# Mutations in a minibinder against Protein yippee-like

The target was Protein yippee-like, from Bilateria.

Target sequence: MVKQSKAKTFQAYLDSCHRRYSCVHCRAHLASHDDLISKSFQGSQGRAYLFNSVVNVGCGPAEERVLLTGLHAVADIYCESCHTTLGWKYEQAYEQSQKYKEGKFIIELSHMIKDNGWD

Starting binder sequence: PSPEELQREIDAQFAIDYAEEIVEFSEKITRLIRDANAGNLSEKDKDMIRIYIGLMPDRTNGILEFLAKQ

Co-folded model of the target and the binder:
């Protein structure tokens, strides 16, 4: 599998992933479909997906926000390759019933594309 | 369509997705437990089950909120 014929443009590649999500702006790989937990979240620009893990994503500072499901500490996340905003990471959930989200990532659908293995 | 009609369509689609996820999460939990067979669930599988269970109240409450708007 010849995937790295060009100079590396971002830190991590998901070339072996069957189905992959990539940054809509710069095509950096962001997540494998295997790490998708839920498609039923809403972000500021529409539908958002919850992922167990992501790659090529940086985090800003955590800030407390009151969400529909209660108080959370969240950090905005961005593409480390092109610096476009992607969504947020749940750093802490203060409601016990919401703690399952801690450490998980939201990427808004408008910021990603499906670009491998989706046929 | 008016902004109100669009919002109703968005709300309905989320309610449908919540219902579909309740079924999907239940099936994934069942499969993880069944695939463990006579062995123990891995820590990853236990974590995934906890996540699916944690999402269930949000999904059922989301459907109830949709009903309240009807």
């Amino acid at each position: 599998m010849v995937k790295q014929s060009k100079a590396k443009t971002f830190q991590a590649y998901l070339d072996s992933c069957h189905r992959r999500y990539s940054c809509v702006h710069c095509r950096a790989h962001l997540a494998s479909h295997d790490d998708l937990i839920s498609k039923s979240f809403q972000g500021s620009q529409g539908r958002a997906y919850l992922f167990n893990s992501v790659v090529n994503v940086g985090c800003g500072p955590a800030e407390e926000r009151v969400l529909l499901t209660g108080l959370h500490a969240v950090a905005d996340i961005y593409c480390e390759s092109c610096h476009t905003t992607l969504g947020w990471k749940y750093e802490q959930a203060y409601e016990q019933s919401q703690k399952y989200k801690e450490g998980k990532f939201i990427i808004e659908l408008s910021h990603m594309i499906k670009d491998n293995g989706w046929d | 369509p008016s902004p109100e009609e669009l919002q109703r369509e968005i709300d309905a689609q989320f309610a449908i997705d919540y219902a579909e996820e309740i079924v999907e999460f239940s099936e994934k939990i069942t499969r993880l437990i069944r695939d463990a067979n006579a062995g123990n669930l891995s820590e990853k599988d236990k974590d995934m089950i906890r996540i699916y269970i944690g999402l269930m109240p949000d999904r059922t409450n989301g459907i109830l909120e949709f009903l309240a708007k009807q």

However plausible they seem, all structures and binding effects here were computed, not measured.

## 1. F14L and D17A

Together, F14L and D17A were predicted to impair binding severely. In the starting design, the binder's first helix placed Phe14 against target Ser40, Phe41, Gln42 and Arg47, while its Asp17 formed a salt bridge with that arginine. The candidate could not be placed reliably, and losing either the ring or the charge may have been responsible.

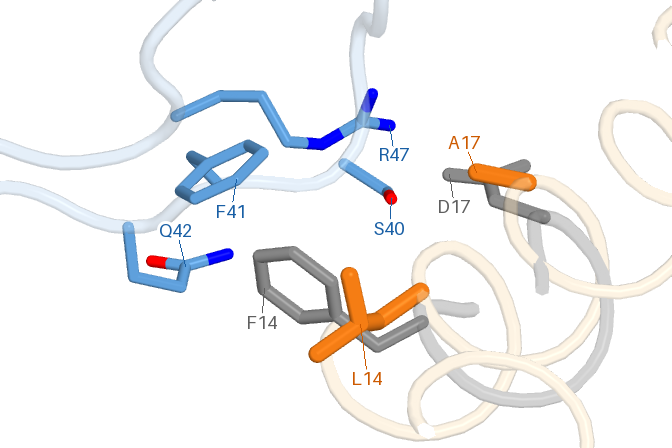
F14L and D17A, with old side chains in gray, new ones in orange, and target Ser40, Phe41, Gln42 and Arg47 in blue. In every panel, a dashed line is a polar contact in that particular model; a bond that most other predictions lack is treated as absent in the text.

## 2. E21Q and G54W

Pairing E21Q with G54W gave a large predicted loss. Binder Glu21 had hydrogen-bonded to target Ser38, Ser40 and the Lys39 backbone, while Gly54, on the binder's second helix, grazed target Ser97 and Tyr100. No dependable complex emerged, perhaps because the neutral amide accepted hydrogen bonds less well or tryptophan needed too much room.

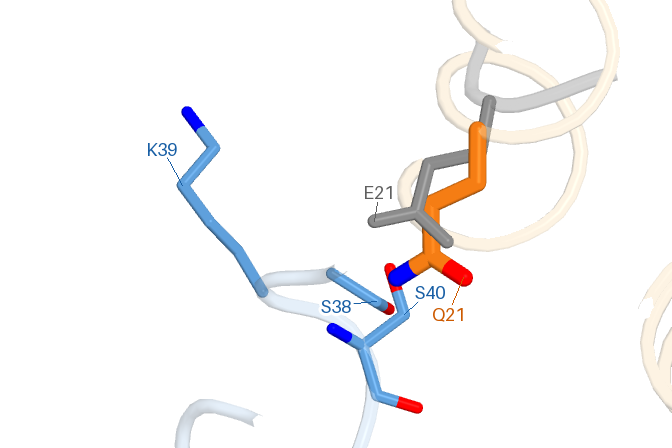
E21Q overlaid on the earlier design's pose, with target Ser38, Lys39 and Ser40.

## 3. D47N and G54Y

The calculation strongly disfavored D47N with G54Y. Neutralizing Asp47 on the binder's second helix removed the charge that had paired with target Lys104, and position 54 again received a large ring. The binding geometry became uncertain, and the two effects could not be separated.

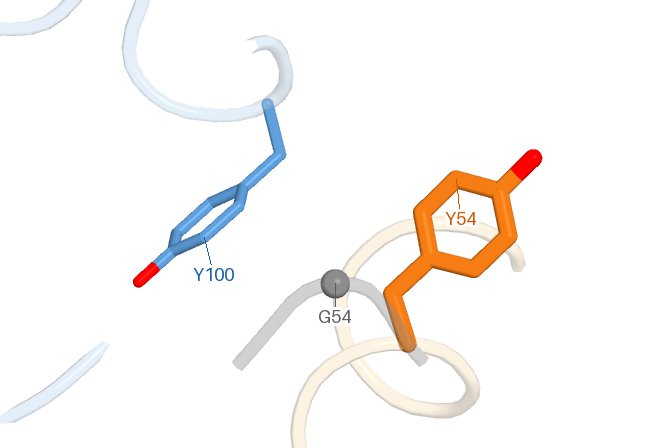
G54Y with target Tyr100.

## 4. L55F and D58Y

The candidate carrying L55F and D58Y was predicted to bind much more weakly. On the binder's second helix, Leu55 had rested against target Phe41 and Tyr100, while Asp58 hydrogen-bonded to target Gln98 and Tyr100 and formed a salt bridge with Lys101. Added bulk or lost charge could explain why no convincing arrangement was found.

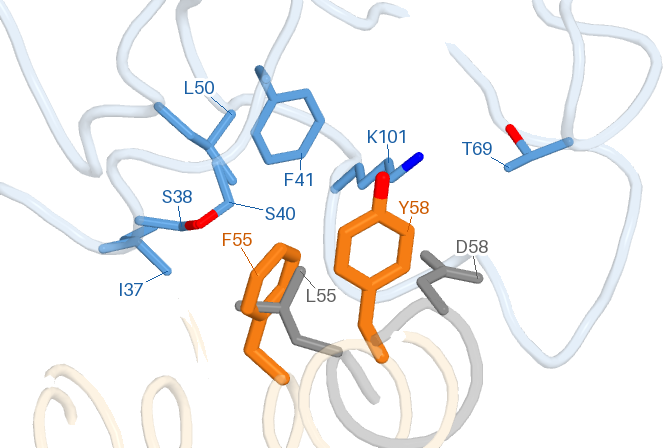
L55F and D58Y among target residues including Phe41, Leu50 and Lys101.

## 5. I51M and L55F

For I51M with L55F, the predicted effect was strongly negative. Binder Ile51, one turn from Leu55, had contacted target Ile37 and Lys104. Both replacements were hydrophobic, yet the binder's placement became unreliable, suggesting that side-chain shape mattered in this patch.

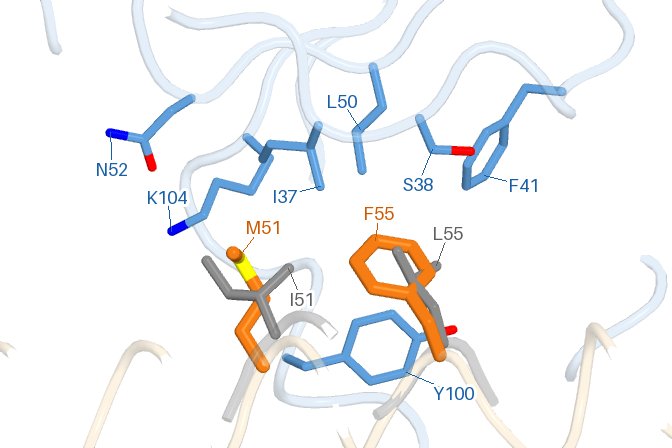
I51M and L55F with target residues including Ile37, Phe41, Tyr100 and Lys104.

## 6. F14N and L55W

Combining F14N and L55W produced a large predicted loss. The binder's ring against target Ser40, Phe41, Gln42 and Arg47 became a small amide, and its leucine beside target Phe41 and Tyr100 became a bulky indole. Either could have spoiled the fit, but there was no trustworthy complex to inspect.

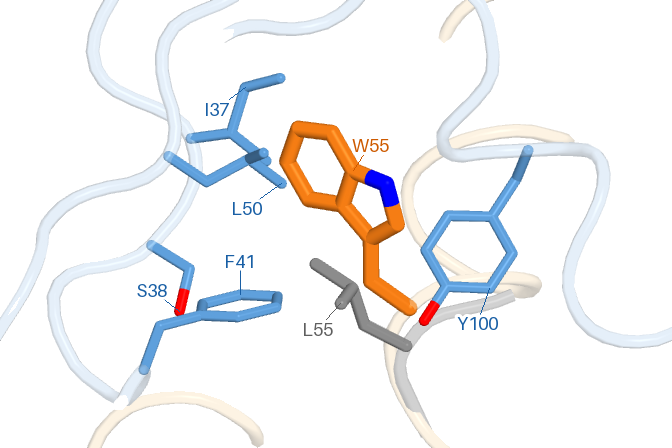
L55W superimposed on the earlier design's pose, with target residues including Phe41 and Tyr100.

## 7. F25N and Y52N

F25N and Y52N were jointly predicted to impair binding greatly. Binder Phe25 and Tyr52, on different helices, only brushed target Ile37, as did both asparagines; Phe25 also lay near target Ser38. Binder Arg59 switched its hydrogen bond from target Ser38 to the Ile37 backbone. These modest changes hardly explained the loss, so the rings may have supported the binder's own fold.

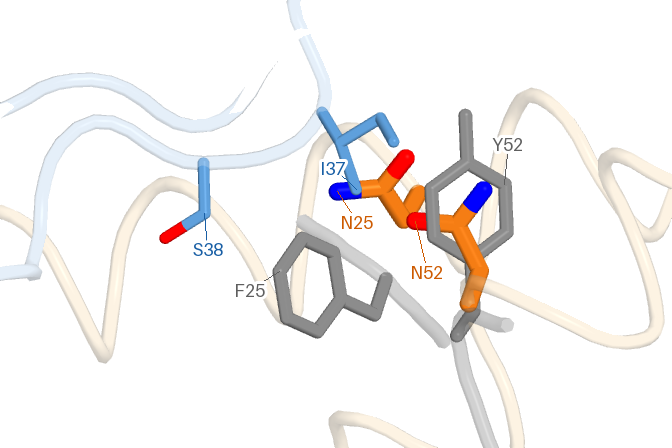
F25N and Y52N with target Ile37 and Ser38.

## 8. F14I and R59M

With F14I and R59M, the binder was predicted to bind more weakly. Its Ile14 kept only a glancing contact with target Gln42, and its Met59 could not reproduce the hydrogen bond to target Ser38. Contacts with target Lys104 also disappeared, and new ones with Ser38, Ser40 and Gln98 apparently did not compensate.

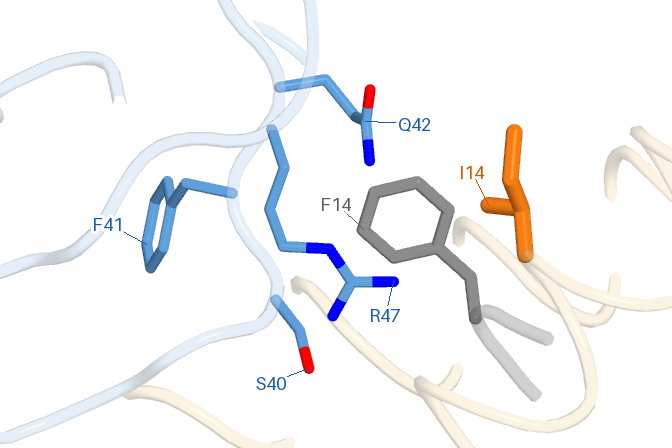
F14I with target Ser40, Phe41, Gln42 and Arg47.

## 9. F14V and L55I

F14V with L55I was disfavored by the calculation. Binder Val14, probably too short, made no consistent target contact, while Ile55 retained target Tyr100 but lost Phe41. The binder shifted, picking up target Asp35 and Asn52 while giving up the Lys104 salt bridge and a hydrogen bond to Tyr100.

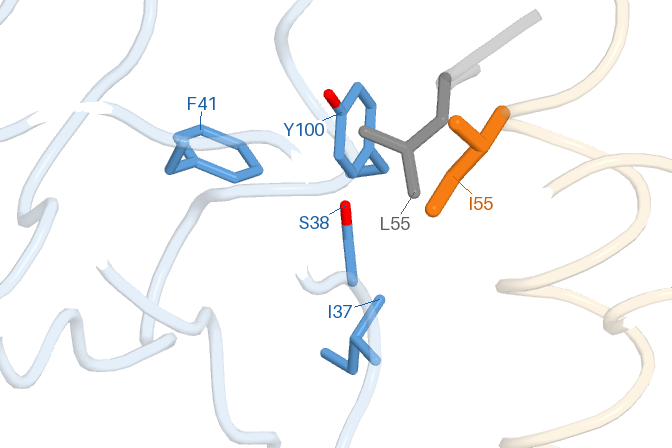
L55I with target Ile37, Ser38, Phe41 and Tyr100.

## 10. D17Q

The predicted effect of D17Q alone was negative. Binder Gln17 hydrogen-bonded to target Ser40 and Arg47, replacing the salt bridge to that arginine. Neutral hydrogen bonds thus appeared to be a poorer match here than an opposite charge.

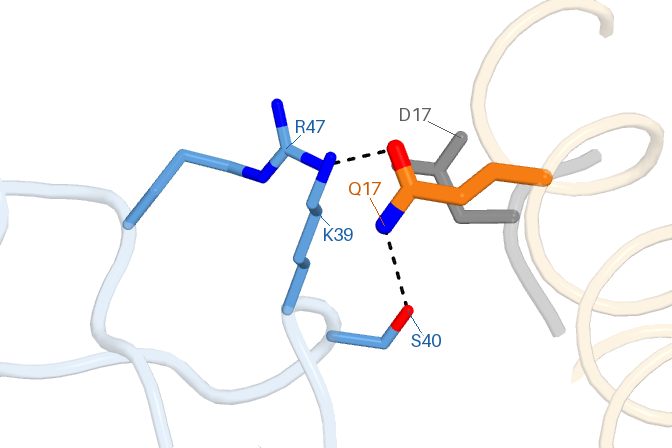
D17Q with target Lys39, Ser40 and Arg47.

## 11. F14W

F14W was predicted to improve binding, and this candidate replaced the starting sequence as the best design so far. Like phenylalanine, binder Trp14 lay against target Ser40, Phe41, Gln42 and Arg47, but its broader ring probably covered them more fully. Binder Glu21 and Arg59 gained hydrogen bonds to the target Ser40 backbone, although the salt bridge to target Lys104 was lost.

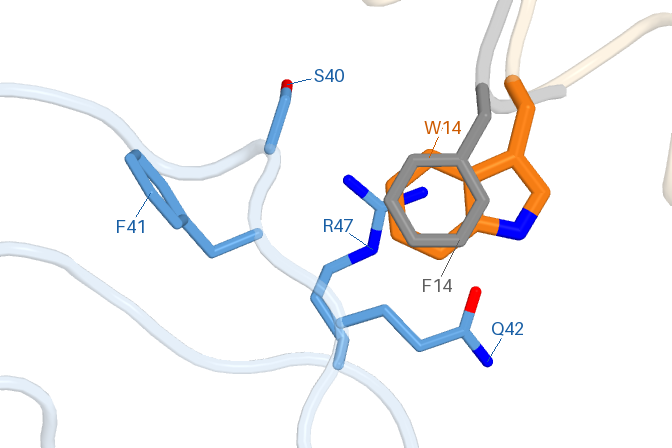
F14W with target Ser40, Phe41, Gln42 and Arg47.

## 12. W14E

Introducing W14E into the best design so far caused a large predicted loss. The ring covering target Ser40, Phe41, Gln42 and Arg47 was gone, and the binder had no well-defined placement. Despite the nearby arginine, this position seemed to need a broad surface more than a negative charge.

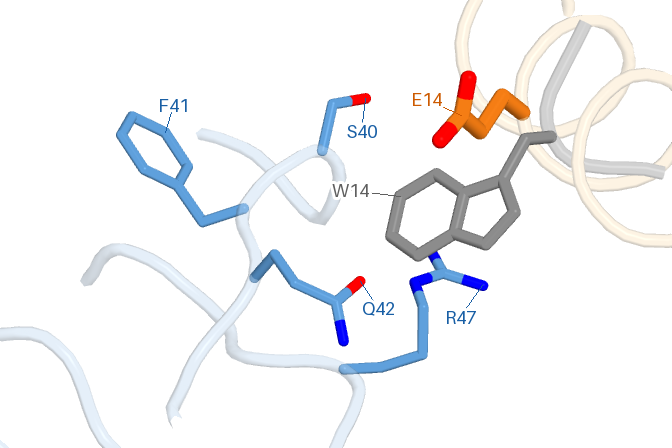
W14E with target Ser40, Phe41, Gln42 and Arg47.

## 13. G54W

G54W, added to the Trp14 design, was strongly disfavored by the calculation. Binder Gly54 had scarcely reached target Tyr100, whereas tryptophan pressed against both Ser97 and Tyr100. The extra contact did not explain the loss, though a bulky ring may have hindered the helix's close approach.

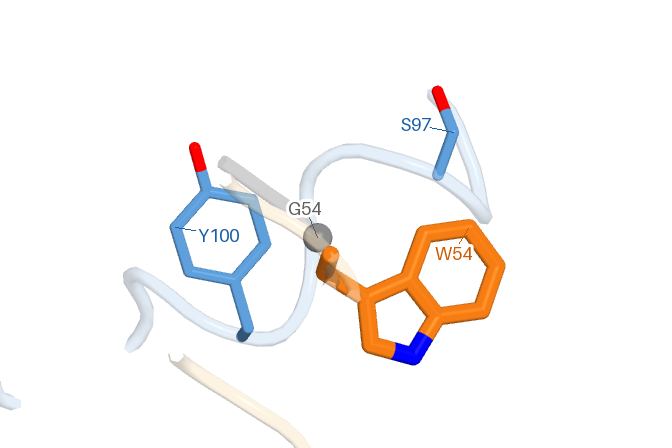
G54W with target Ser97 and Tyr100.

## 14. G54V

The G54V candidate was predicted to bind more weakly than the best design so far. Valine contacted target Tyr100, but binder Leu55 lost target Phe41, and hydrogen bonds to target Tyr100 and the Ser40 backbone disappeared. A milder penalty than with tryptophan was consistent with limited space at position 54.

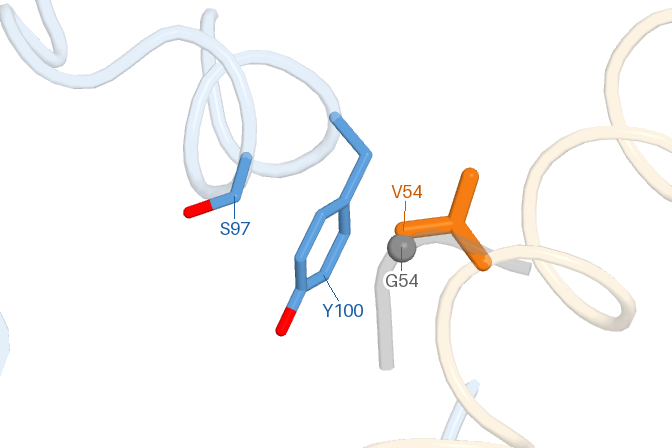
G54V with target Ser97 and Tyr100.

## 15. L55F and D58N

L55F with D58N had a strongly negative predicted effect. Binder Leu55 had lain against target Phe41 and Tyr100, with binder Asp58 hydrogen-bonding to the latter. As with every candidate bearing a ring at position 55, no reliable complex was obtained. Crowding was plausible, although the lost charge could also have contributed.

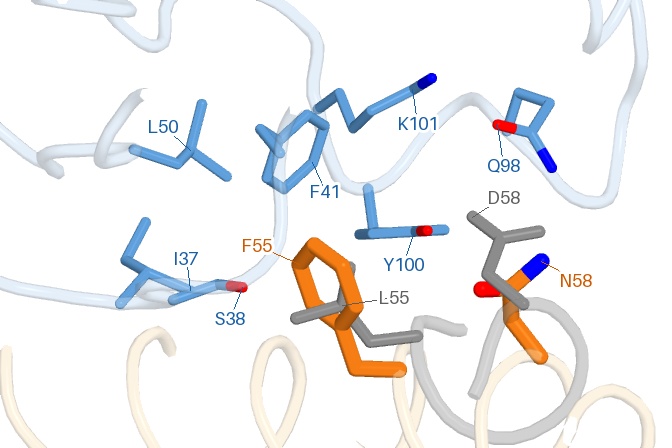
L55F and D58N with target residues including Phe41, Gln98, Tyr100 and Lys101.

## 16. P57A and R59H

P57A and R59H together gave a predicted gain and were carried forward with F14W. Binder Arg59 had hydrogen-bonded to target Ser38 and the Ser40 backbone, whereas His59 only skimmed those residues. Binder Glu21 also lost its bond to that backbone, while Leu55 gained contact with target Ser38. Neither residue at position 57 engaged the target consistently. The contacts offered no clear explanation; replacing proline may have steadied the second helix, but neither mutation was tested alone.

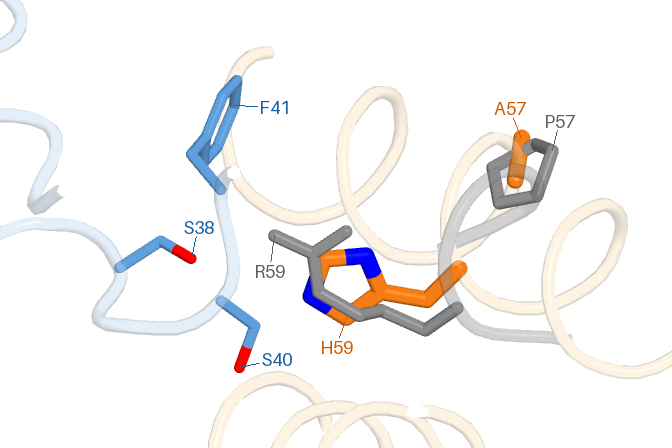
P57A and R59H with target Ser38, Ser40 and Phe41.

## 17. F25N

F25N was predicted to impair binding relative to the best design so far. Binder Phe25 had lightly touched target Ile37 and Ser38, and asparagine made no lasting contact. As in candidate 7, the ring may have supported the binder's fold or the edge of the interface.

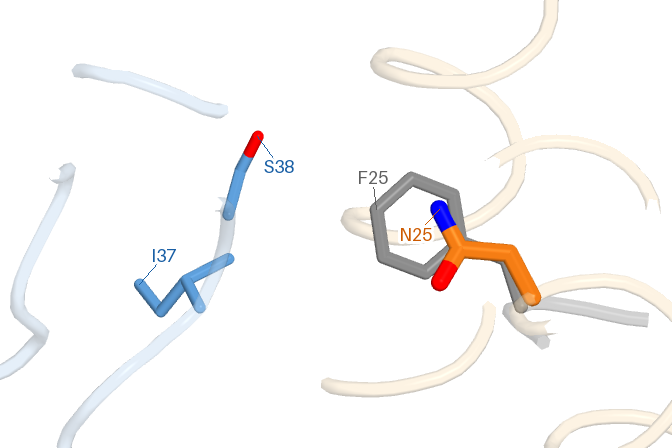
F25N with target Ile37 and Ser38.

## Final design and target preferences

Candidate 16, carrying F14W, P57A and R59H, was the best overall. It was predicted to bind much more tightly than the starting design, with a confidently modelled interface.

Final binder sequence: PSPEELQREIDAQWAIDYAEEIVEFSEKITRLIRDANAGNLSEKDKDMIRIYIGLMADHTNGILEFLAKQ

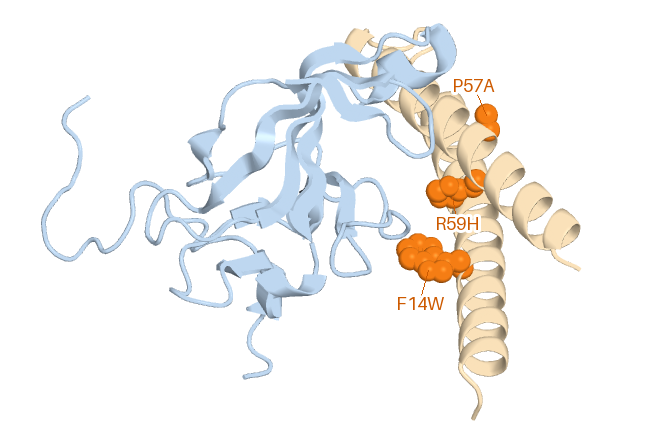
The final complex, with the target in pale blue, the binder in pale orange and the side chains changed by F14W, P57A and R59H as orange spheres.

On the binder's first helix, the predictions favored a broad aromatic at position 14, preferably tryptophan, and an acid at 17 facing target Arg47. Binder Tyr18 and Glu21 supplied packing and hydrogen bonds along the target loop from Ser38 to Gln42. On the second helix, the favored design kept aliphatic Ile51 and Leu55 against the patch formed by target Ile37, Phe41 and Tyr100, and acidic Asp58 beside target Gln98, Tyr100 and Lys101. Those three binder positions, like Glu21, were changed only in pairs, so their individual requirements remained less certain. Binder Ala57 and His59 were favored jointly.

The predictions argued against smaller or charged residues at binder position 14, neutralizing Asp17, replacing Phe25 with a small polar residue, adding bulk at Gly54 and, more tentatively, placing a ring at position 55.